Student: Which surface of the target does this binder cover?

Tutor: It covers a helical face of a DUF1841 family protein from Pseudomonadaceae, where hydrophobic side chains lie among charged ones, along with an acidic stretch near the C-terminus. The binder is a nanobody. All structures and mutation effects here come from computer predictions, not measurements.

Student: The target sequence is: MQEHDERDEDEGFAEAALIQAIENQLESGDPATAQAVYNKLTLVGHEREDTLRLMALVLAWEIRQMMREQRPFDRERYEQALRALPELPEDDDKSDLAEMPDQ

The starting nanobody is: QVQLVESGGGMVQPGGSLRLSCAASGFSFDQYESSWVRRAPGKGPEWVSTIREIPPKISYAESVEGRFTISRDNAKNTLYLQMNSLKPEDTALYYCAKRNLFSIRPGMVYWGQGTQVTVSS

Modelled complex:
């Protein structure tokens, strides 16, 4: 019962909550890298909405690594991944195969 | 309620072809990446291929690259795997899987029930 509720809550928070977190970073100027990356992407022609979605995907990725590795949010890794946009970090999503249902 | 249903499996001779389908309901196509994963008898799960829309990317396991093609029909919310030049080692139960791209929790993957592919003489 409770596992279903947690999954539903995660899905309900997904994109919108991450976008708001990116907007908060831009408004606060912390990290400064967020504004720099936003400016770079929009200057080369990405729309605002697409830029925020790309940045949100990086944020989601770092939070997943943080939870998978059971360690604090790694600001340096997050900022490095932001600087690589529009390329997204790849990896560990395939490791979720170990959670495949046994039926 | 979300649902994934695979179809298109069957028996085929080596060198043959099959096209698998995965009908999805309850998923927004631009928030999910979609994958094919297979499980051969006596082996653990093996990732086969992944497709995502944003940003666009398709990737394949080395063992199938050049022989298999993943694709998607967003209007029908259906994922496909075209399998050509099939070999006996491709025999497996093939699953489709979907993961929300914006999920912050690891391991949040939706799975279908699988469709059997058997390649033998």
């Amino acid at each position: 019962m409770q596992e279903h509720d947690e999954r539903d809550e995660d899905e309900g928070f997904a994109e919108a909550a991450l976008i708001q977190a990116i907007e908060n970073q831009l408004e606060s100027g912390d990290p400064a890298t967020a504004q720099a990356v936003y400016n770079k992407l929009t200057l080369v022609g990405h729309e605002r909405e697409d830029t925020l979605r790309l940045m949100a995907l990086v944020l989601a990725w770092e939070i997943r690594q943080m939870m998978r590795e059971q360690r604090p949010f790694d600001r340096e890794r997050y900022e490095q991944a932001l600087r690589a946009l529009p390329e997204l970090p790849e990896d560990d999503d395939k490791s979720d195969l170990a959670e495949m249902p046994d039926q | 309620q979300v649902q994934l249903v695979e179809s298109g499996g069957g028996m085929v001779q080596p060198g043959g072809s099959l096209r698998l389908s995965c009908a999805a309901s309850g998923f927004s196509f631009d928030q999910y990446e979609s994958s094919w994963v297979r499980r051969a008898p006596g082996k653990g799960p093996e990732w086969v291929s992944t497709i995502r829309e944003i940003p666009p990317k398709i990737s394949y396991a080395e063992s199938v690259e050049g022989r298999f093609t993943i694709s998607r029909d967003n209007a029908k919310n259906t994922l496909y795997l075209q399998m050509n030049s099939l070999k006996p080692e491709d025999t497996a139960l093939y699953y489709c899987a979907k993961r929300n791209l914006f999920s912050i929790r690891p391991g949040m993957v939706y799975w279908g029930q699988g469709t059997q592919v058997t390649v033998s003489s």

Numbering runs sequentially along each chain, with no antibody scheme. Taking this nanobody as the working design, what does I104T do?

Tutor: I104, in the CDR3 loop, rests against target L18, A60 and I63. The mutation is predicted to be harmless but no improvement, so it is not kept. Threonine touches the same residues, suggesting that a smaller branched side chain suffices here.

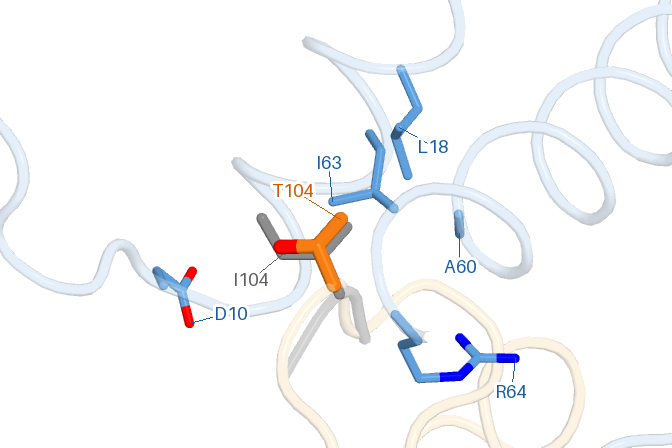
I104T beside target L18, A60 and I63, with the old side chain gray, the new one orange and target residues blue. The close-ups each come from a single predicted structure, whose polar contacts are dashed; a bond that most other predictions lack is treated as absent in the text.

Student: What about K57N/L101Q/G107R?

Tutor: K57 in CDR2 forms a salt bridge with target E90, while in CDR3, L101 and G107 make backbone hydrogen bonds to target R64 and D96, respectively. Predicted affinity is about level, and the working design stands. N57 loses the bridge, Q101 keeps the backbone bond, and R107 meets target E99 but nears the like-charged R68. These effects may be small or may cancel.

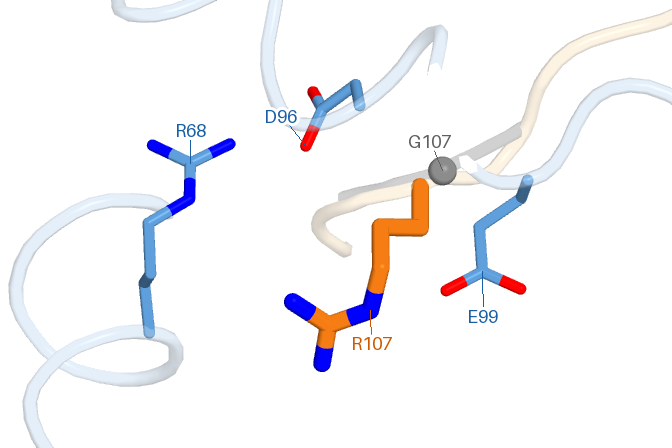
G107R with target R68, D96 and E99.

Student: And S59Q/F102D/P106Y?

Tutor: S59 in CDR2 has no steady partner. In CDR3, F102 nestles among target E15, L18, R53, A56 and L57, and P106 lies against target M67 and R68. This is a large predicted loss and is discarded. The variant cannot be placed reliably, so its contacts are unknown. Putting an acid in a partly hydrophobic pocket is a plausible cause, though no mutation is isolated.

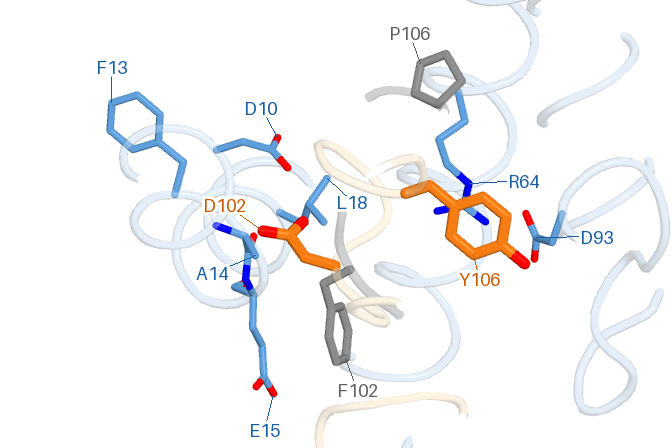
F102D/P106Y laid onto the working design's pose, with target E15, L18, R64 and D93.

Student: How does Y32N fare?

Tutor: Y32 in CDR1 hydrogen-bonds to target E11. Predicted affinity is lower, so tyrosine stays. N32 makes no lasting contact, probably because it is too short, and a new bond from binder N100 to target E11 apparently fails to compensate.

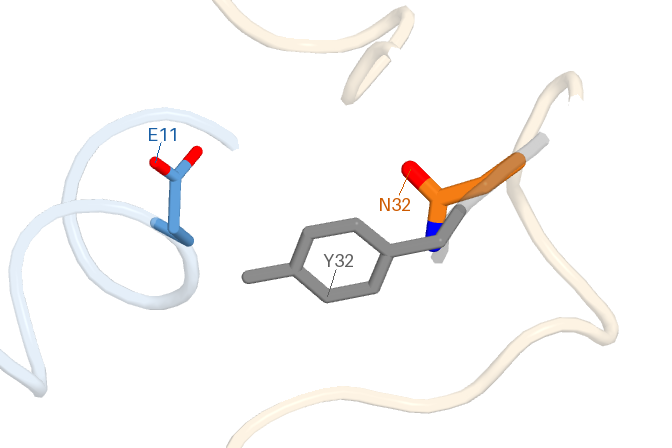
Y32N with target E11.

Student: What happens with L101G/P106V/G107E?

Tutor: L101 and G107 have their backbone bonds to target R64 and D96, and P106 touches target M67 and R68. The step is predicted to be very harmful and is dropped. G101 retains its bond, V106 holds target R68 but leaves M67, and E107 trades its bond for a place beside target E99, another acid. Repulsion and altered loop flexibility could both contribute.

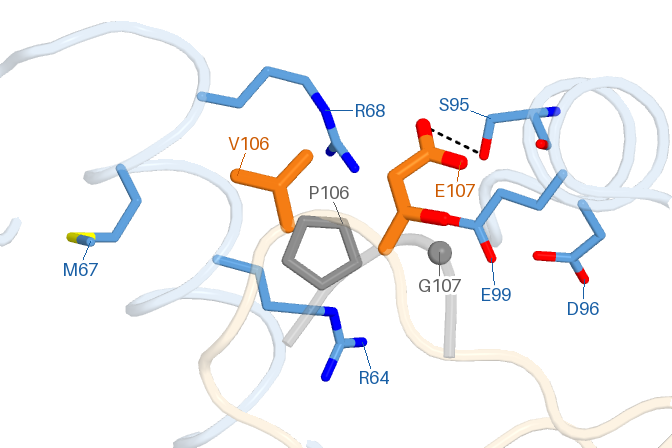
P106V/G107E with target M67, R68, D96 and E99.

Student: What does P55V do?

Tutor: P55 in CDR2 sits against target L88. The mutation is predicted to be helpful and enters the working design. Valine keeps that contact, while binder R52 now reaches target L88 and binder I54 reaches target L57. Removing proline's constraint may let the loop settle onto these leucines.

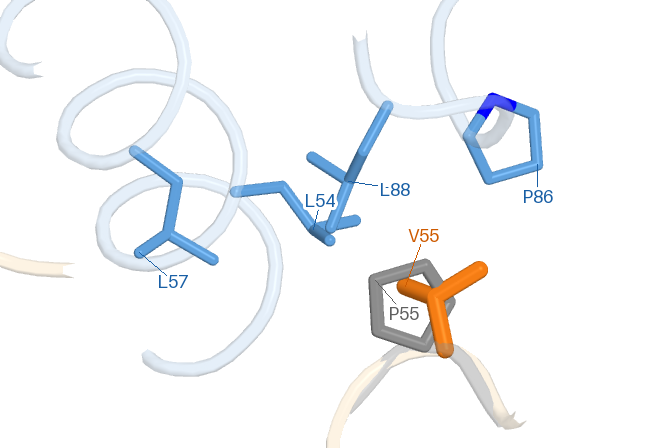
P55V with target L54, L57, P86 and L88.

Student: With V55 in place, what about I104T?

Tutor: Here I104 touches only target I63. Predicted affinity is essentially unchanged, and isoleucine remains. Threonine contacts target L18, A60 and I63, while binder D30 loses its salt bridge to target R53. The site seems to accept either side chain.

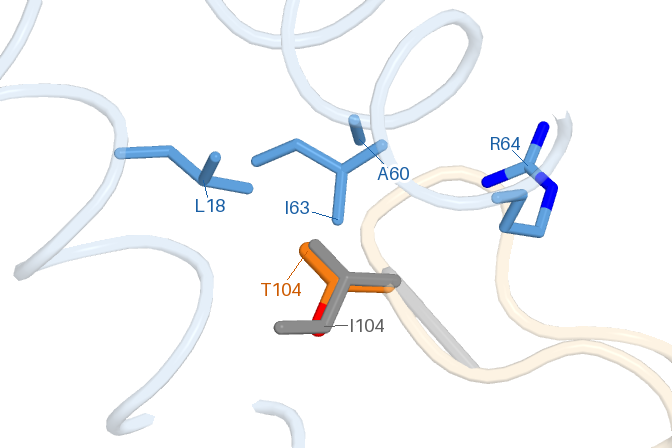
I104T with target L18, A60, I63 and R64.

Student: And N100R?

Tutor: N100 in CDR3 lies against target E11 and hydrogen-bonds to it. The result is a predicted loss, so asparagine stays. Arginine gains a salt bridge to target D8 and touches target E11 and G12, but the original hydrogen bond goes, as does the bridge from binder K57 to target E90. Complementary charge may not make up for a poorer fit.

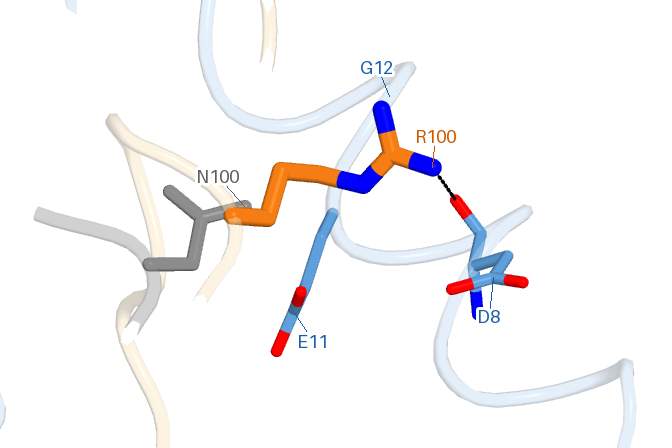
N100R with target D8, E11 and G12.

Student: What comes of Q31D?

Tutor: Q31 in CDR1 only grazes target E15 and R53. The change is predicted to be neutral and is not adopted. Aspartate pairs with target R53, but binder D30 loses that same partner, and the new acid sits near target E15. It looks like one salt bridge exchanged for another.

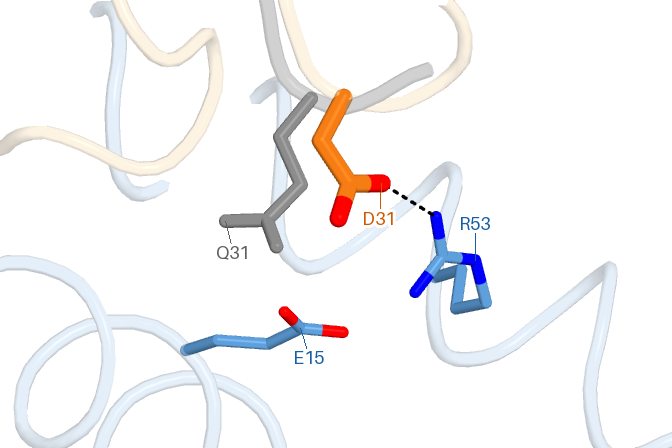
Q31D with target E15 and R53.

Student: How about N100K/R105W/Y110R?

Tutor: All are in CDR3. N100 and Y110 hydrogen-bond to target E11, Y110 also leans on target R7, and R105 brushes target R64. Predicted affinity is much lower, and the set is rejected. K100 bridges to target D8 and W105 meets target M67, but R110 has no stable partner. Losing the hydrogen bonds from positions 100 and 110 may matter, though the mutations cannot be separated.

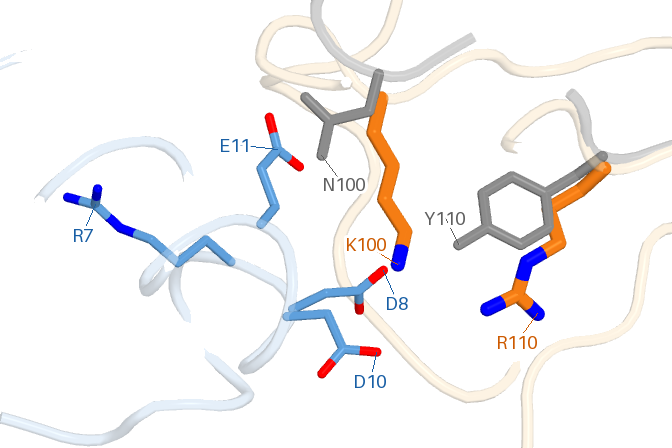
N100K/Y110R with target R7, D8, D10 and E11.

Student: What does R52E/K57N/L101V give?

Tutor: In CDR2, R52 touches target L88 and K57 pairs with target E90, while L101 skims target L57, A60 and R64. The step is predicted to be harmful and is left out. V101 contacts target L57 and makes a backbone bond to target R64, but E52 and N57 both disengage. A more negative CDR2 may suit the nearby acidic stretch poorly.

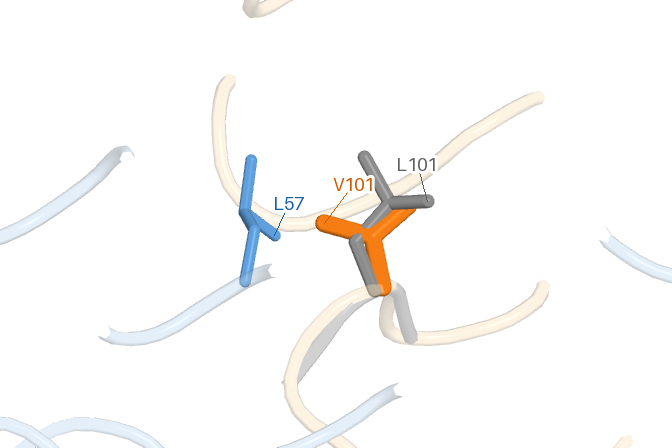
L101V with target L57.

Student: And Q31Y/I104T/V109F?

Tutor: Q31 has only glancing contact with target E15 and R53, I104 touches target I63, and V109 in CDR3 has no regular partner. This is a predicted gain, and all three join the working design. Y31 lies against target R53 and L57, T104 against target L18, A60 and I63, and F109 against target D96. Since I104T alone is neutral, the aromatic rings plausibly help by covering more surface, but neither can be credited individually.

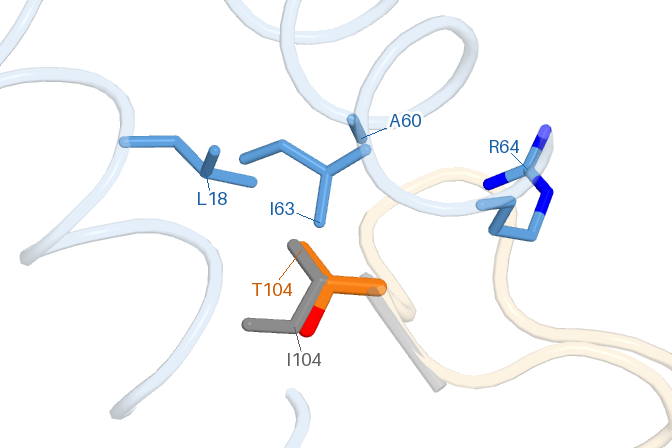
I104T with target L18, A60, I63 and R64.

Student: What follows from R99N/N100H/P106Y?

Tutor: R99 in CDR3 forms salt bridges with target D91, D93 and D96, although target R64 and R68 are close. N100 touches target E11, and P106 target M67 and R68. Predicted affinity is lower, so nothing carries forward. H100 and Y106 preserve those contacts, and Y106 adds target D96, but N99 lets go entirely. The missing salt bridges are the likeliest cost.

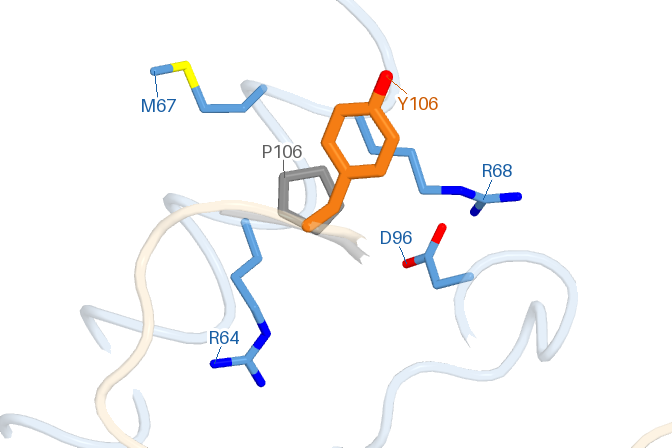
P106Y with target R64, M67, R68 and D96.

Student: What about P106R alone?

Tutor: P106 still rests on target M67 and R68. Replacing it is predicted to be harmful, and proline is retained. Arginine bridges to target D96, but leaves target M67 and brings its positive charge beside target R68. A compact, uncharged ring probably fits this spot better.

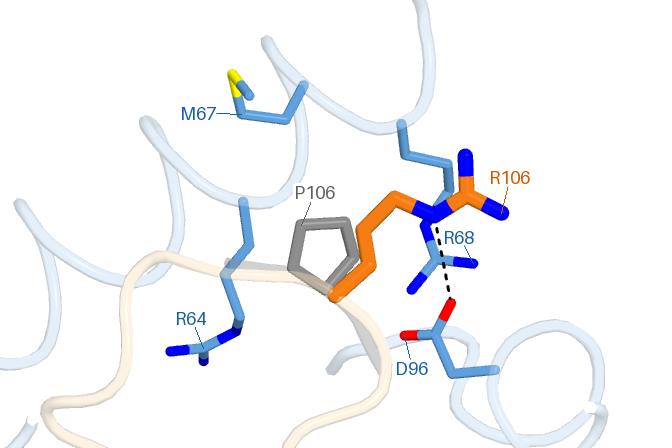
P106R with target R64, M67, R68 and D96.

Student: How does E33T fare?

Tutor: E33 in CDR1 sits near target E90 and D93, which share its charge. Predicted affinity is higher, and the working design takes the mutation. Threonine nestles against target D93 and hydrogen-bonds to it, while binder R52 gains a salt bridge to target D91. The likely reason is that a repulsion gives way to a favorable contact.

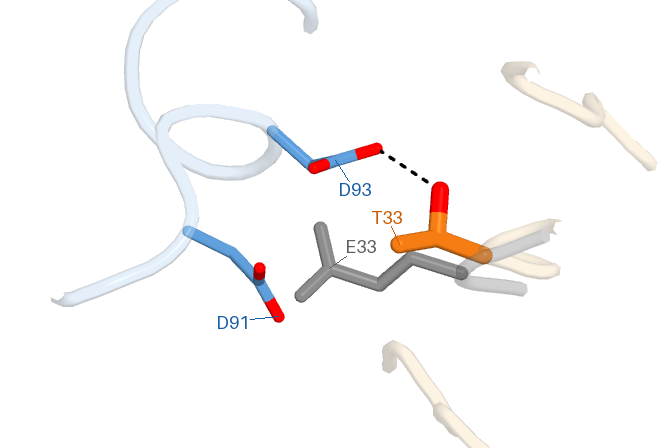
E33T with target D91 and D93.

Student: And R52F/T104W/R105Q?

Tutor: R52 touches target L88 and pairs with target D91, T104 sits on target L18, A60 and I63, and R105 pairs with target D10. The predicted loss is large, so the step is set aside. F52 touches target D91 and Q105 target M67, with neither salt bridge surviving. W104 leaves target A60 and spreads onto target A14 and A17. Lost charge pairing, excess bulk or both could be responsible.

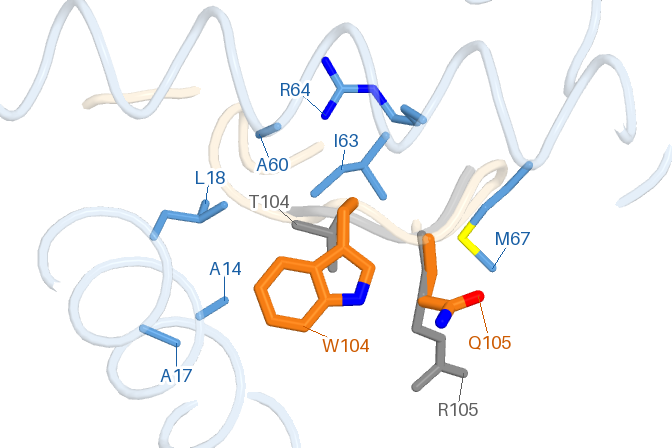
T104W/R105Q with target A14, A17, L18, A60, I63 and M67.

Student: What does F102N/S103E/Y110K do?

Tutor: F102 occupies the pocket around target L18, A56 and L57, its neighbor S103 makes a backbone bond to target R64, and Y110 engages target R7 and E11. Together the mutations are predicted to be harmful and are not kept. N102 reaches only target E15 and L18, E103 keeps the backbone bond, and K110 loses hold. Giving up aromatic surface probably contributes.

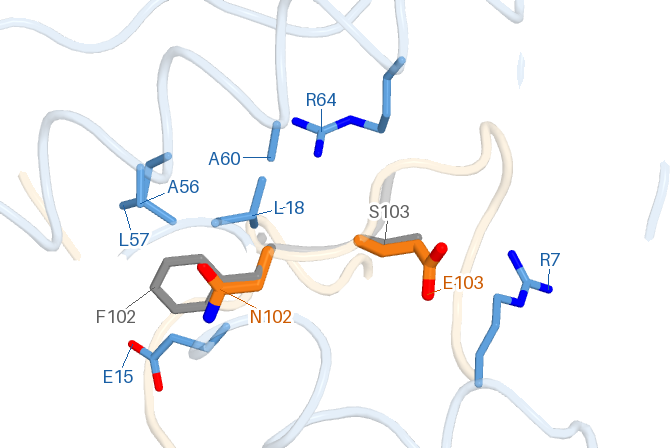
F102N/S103E with target E15, L18, A56, L57 and R64.

Student: What about T33S?

Tutor: T33 both presses against target D93 and hydrogen-bonds to it. The swap is a predicted loss, so threonine remains. Serine keeps the bond without the packing, and binder R52 loses its bridge to target D91. This suggests that threonine's methyl group matters alongside its hydroxyl.

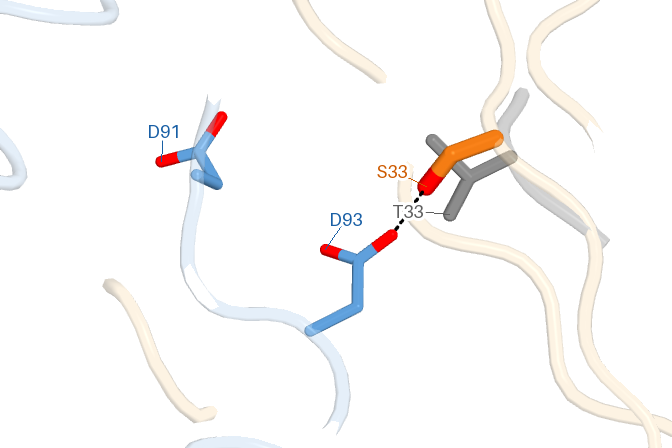
T33S with target D91 and D93.

Student: And R99S/N100S/T104K?

Tutor: R99 now bridges to target D91, D92 and D93, N100 touches target E11, and T104 contacts target L18, A60 and I63. Predicted affinity is lower, leaving the working design unchanged. S99 makes no steady contact, S100 hydrogen-bonds to target E11, and K104 loses target A60. Binder T33 and R52 also lose their links to target D93 and D91, so arginine may help organize that region, though this step does not isolate it.

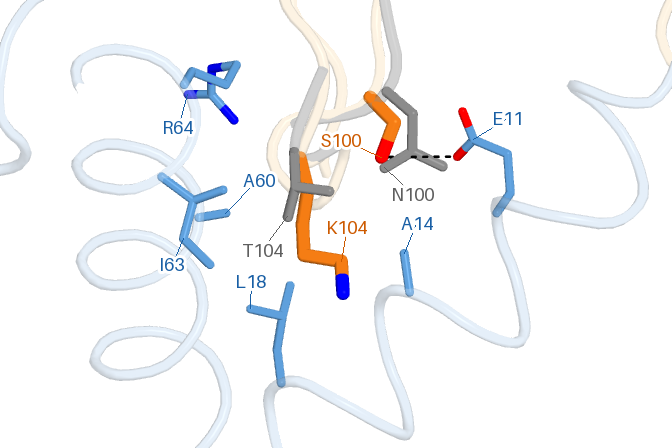
T104K/N100S with target E11, L18, A60 and I63.

Student: Which design is best overall?

Tutor: The one carrying Q31Y/E33T/P55V/I104T/V109F. Its predicted affinity is far higher than at the start, and its interface is modelled with confidence. Its sequence is: QVQLVESGGGMVQPGGSLRLSCAASGFSFDYYTSSWVRRAPGKGPEWVSTIREIVPKISYAESVEGRFTISRDNAKNTLYLQMNSLKPEDTALYYCAKRNLFSTRPGMFYWGQGTQVTVSS

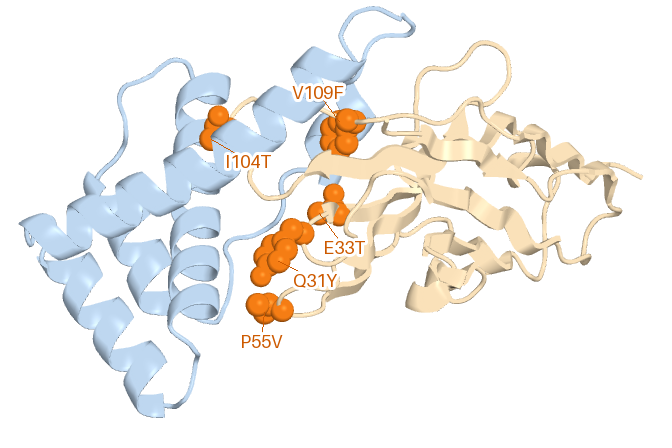
The final complex, with the target pale blue, the binder pale orange and side chains that differ from the start as orange spheres.

Student: So what does this target want from a binder?

Tutor: On the helical face, the predictions favor aromatic and compact side chains. Binder F102 fills the pocket by target L18 and L57, threonine or isoleucine suits position 104, and P106 lies on target M67 and R68. Binder Y32, N100 and Y110 are best retained around target E11. Valine is favored over proline at binder position 55, and Y31 and F109 are favored as part of a combined change.

Along the acidic stretch, they favor arginine at binder positions 52 and 99, and threonine over glutamate or serine at 33. The binder's framework residues V37, P45, W47 and W111 cover target L97 and M100, although no step tests them.

The predictions argue against placing acids near that stretch, shortening Y32, or putting arginine at binder position 100 or 106, even when it adds a salt bridge. Less certainly, because the evidence comes from combined mutations, they also disfavor polar replacements for binder F102 and Y110, removing R52 or R99, and bulky or charged side chains at position 104.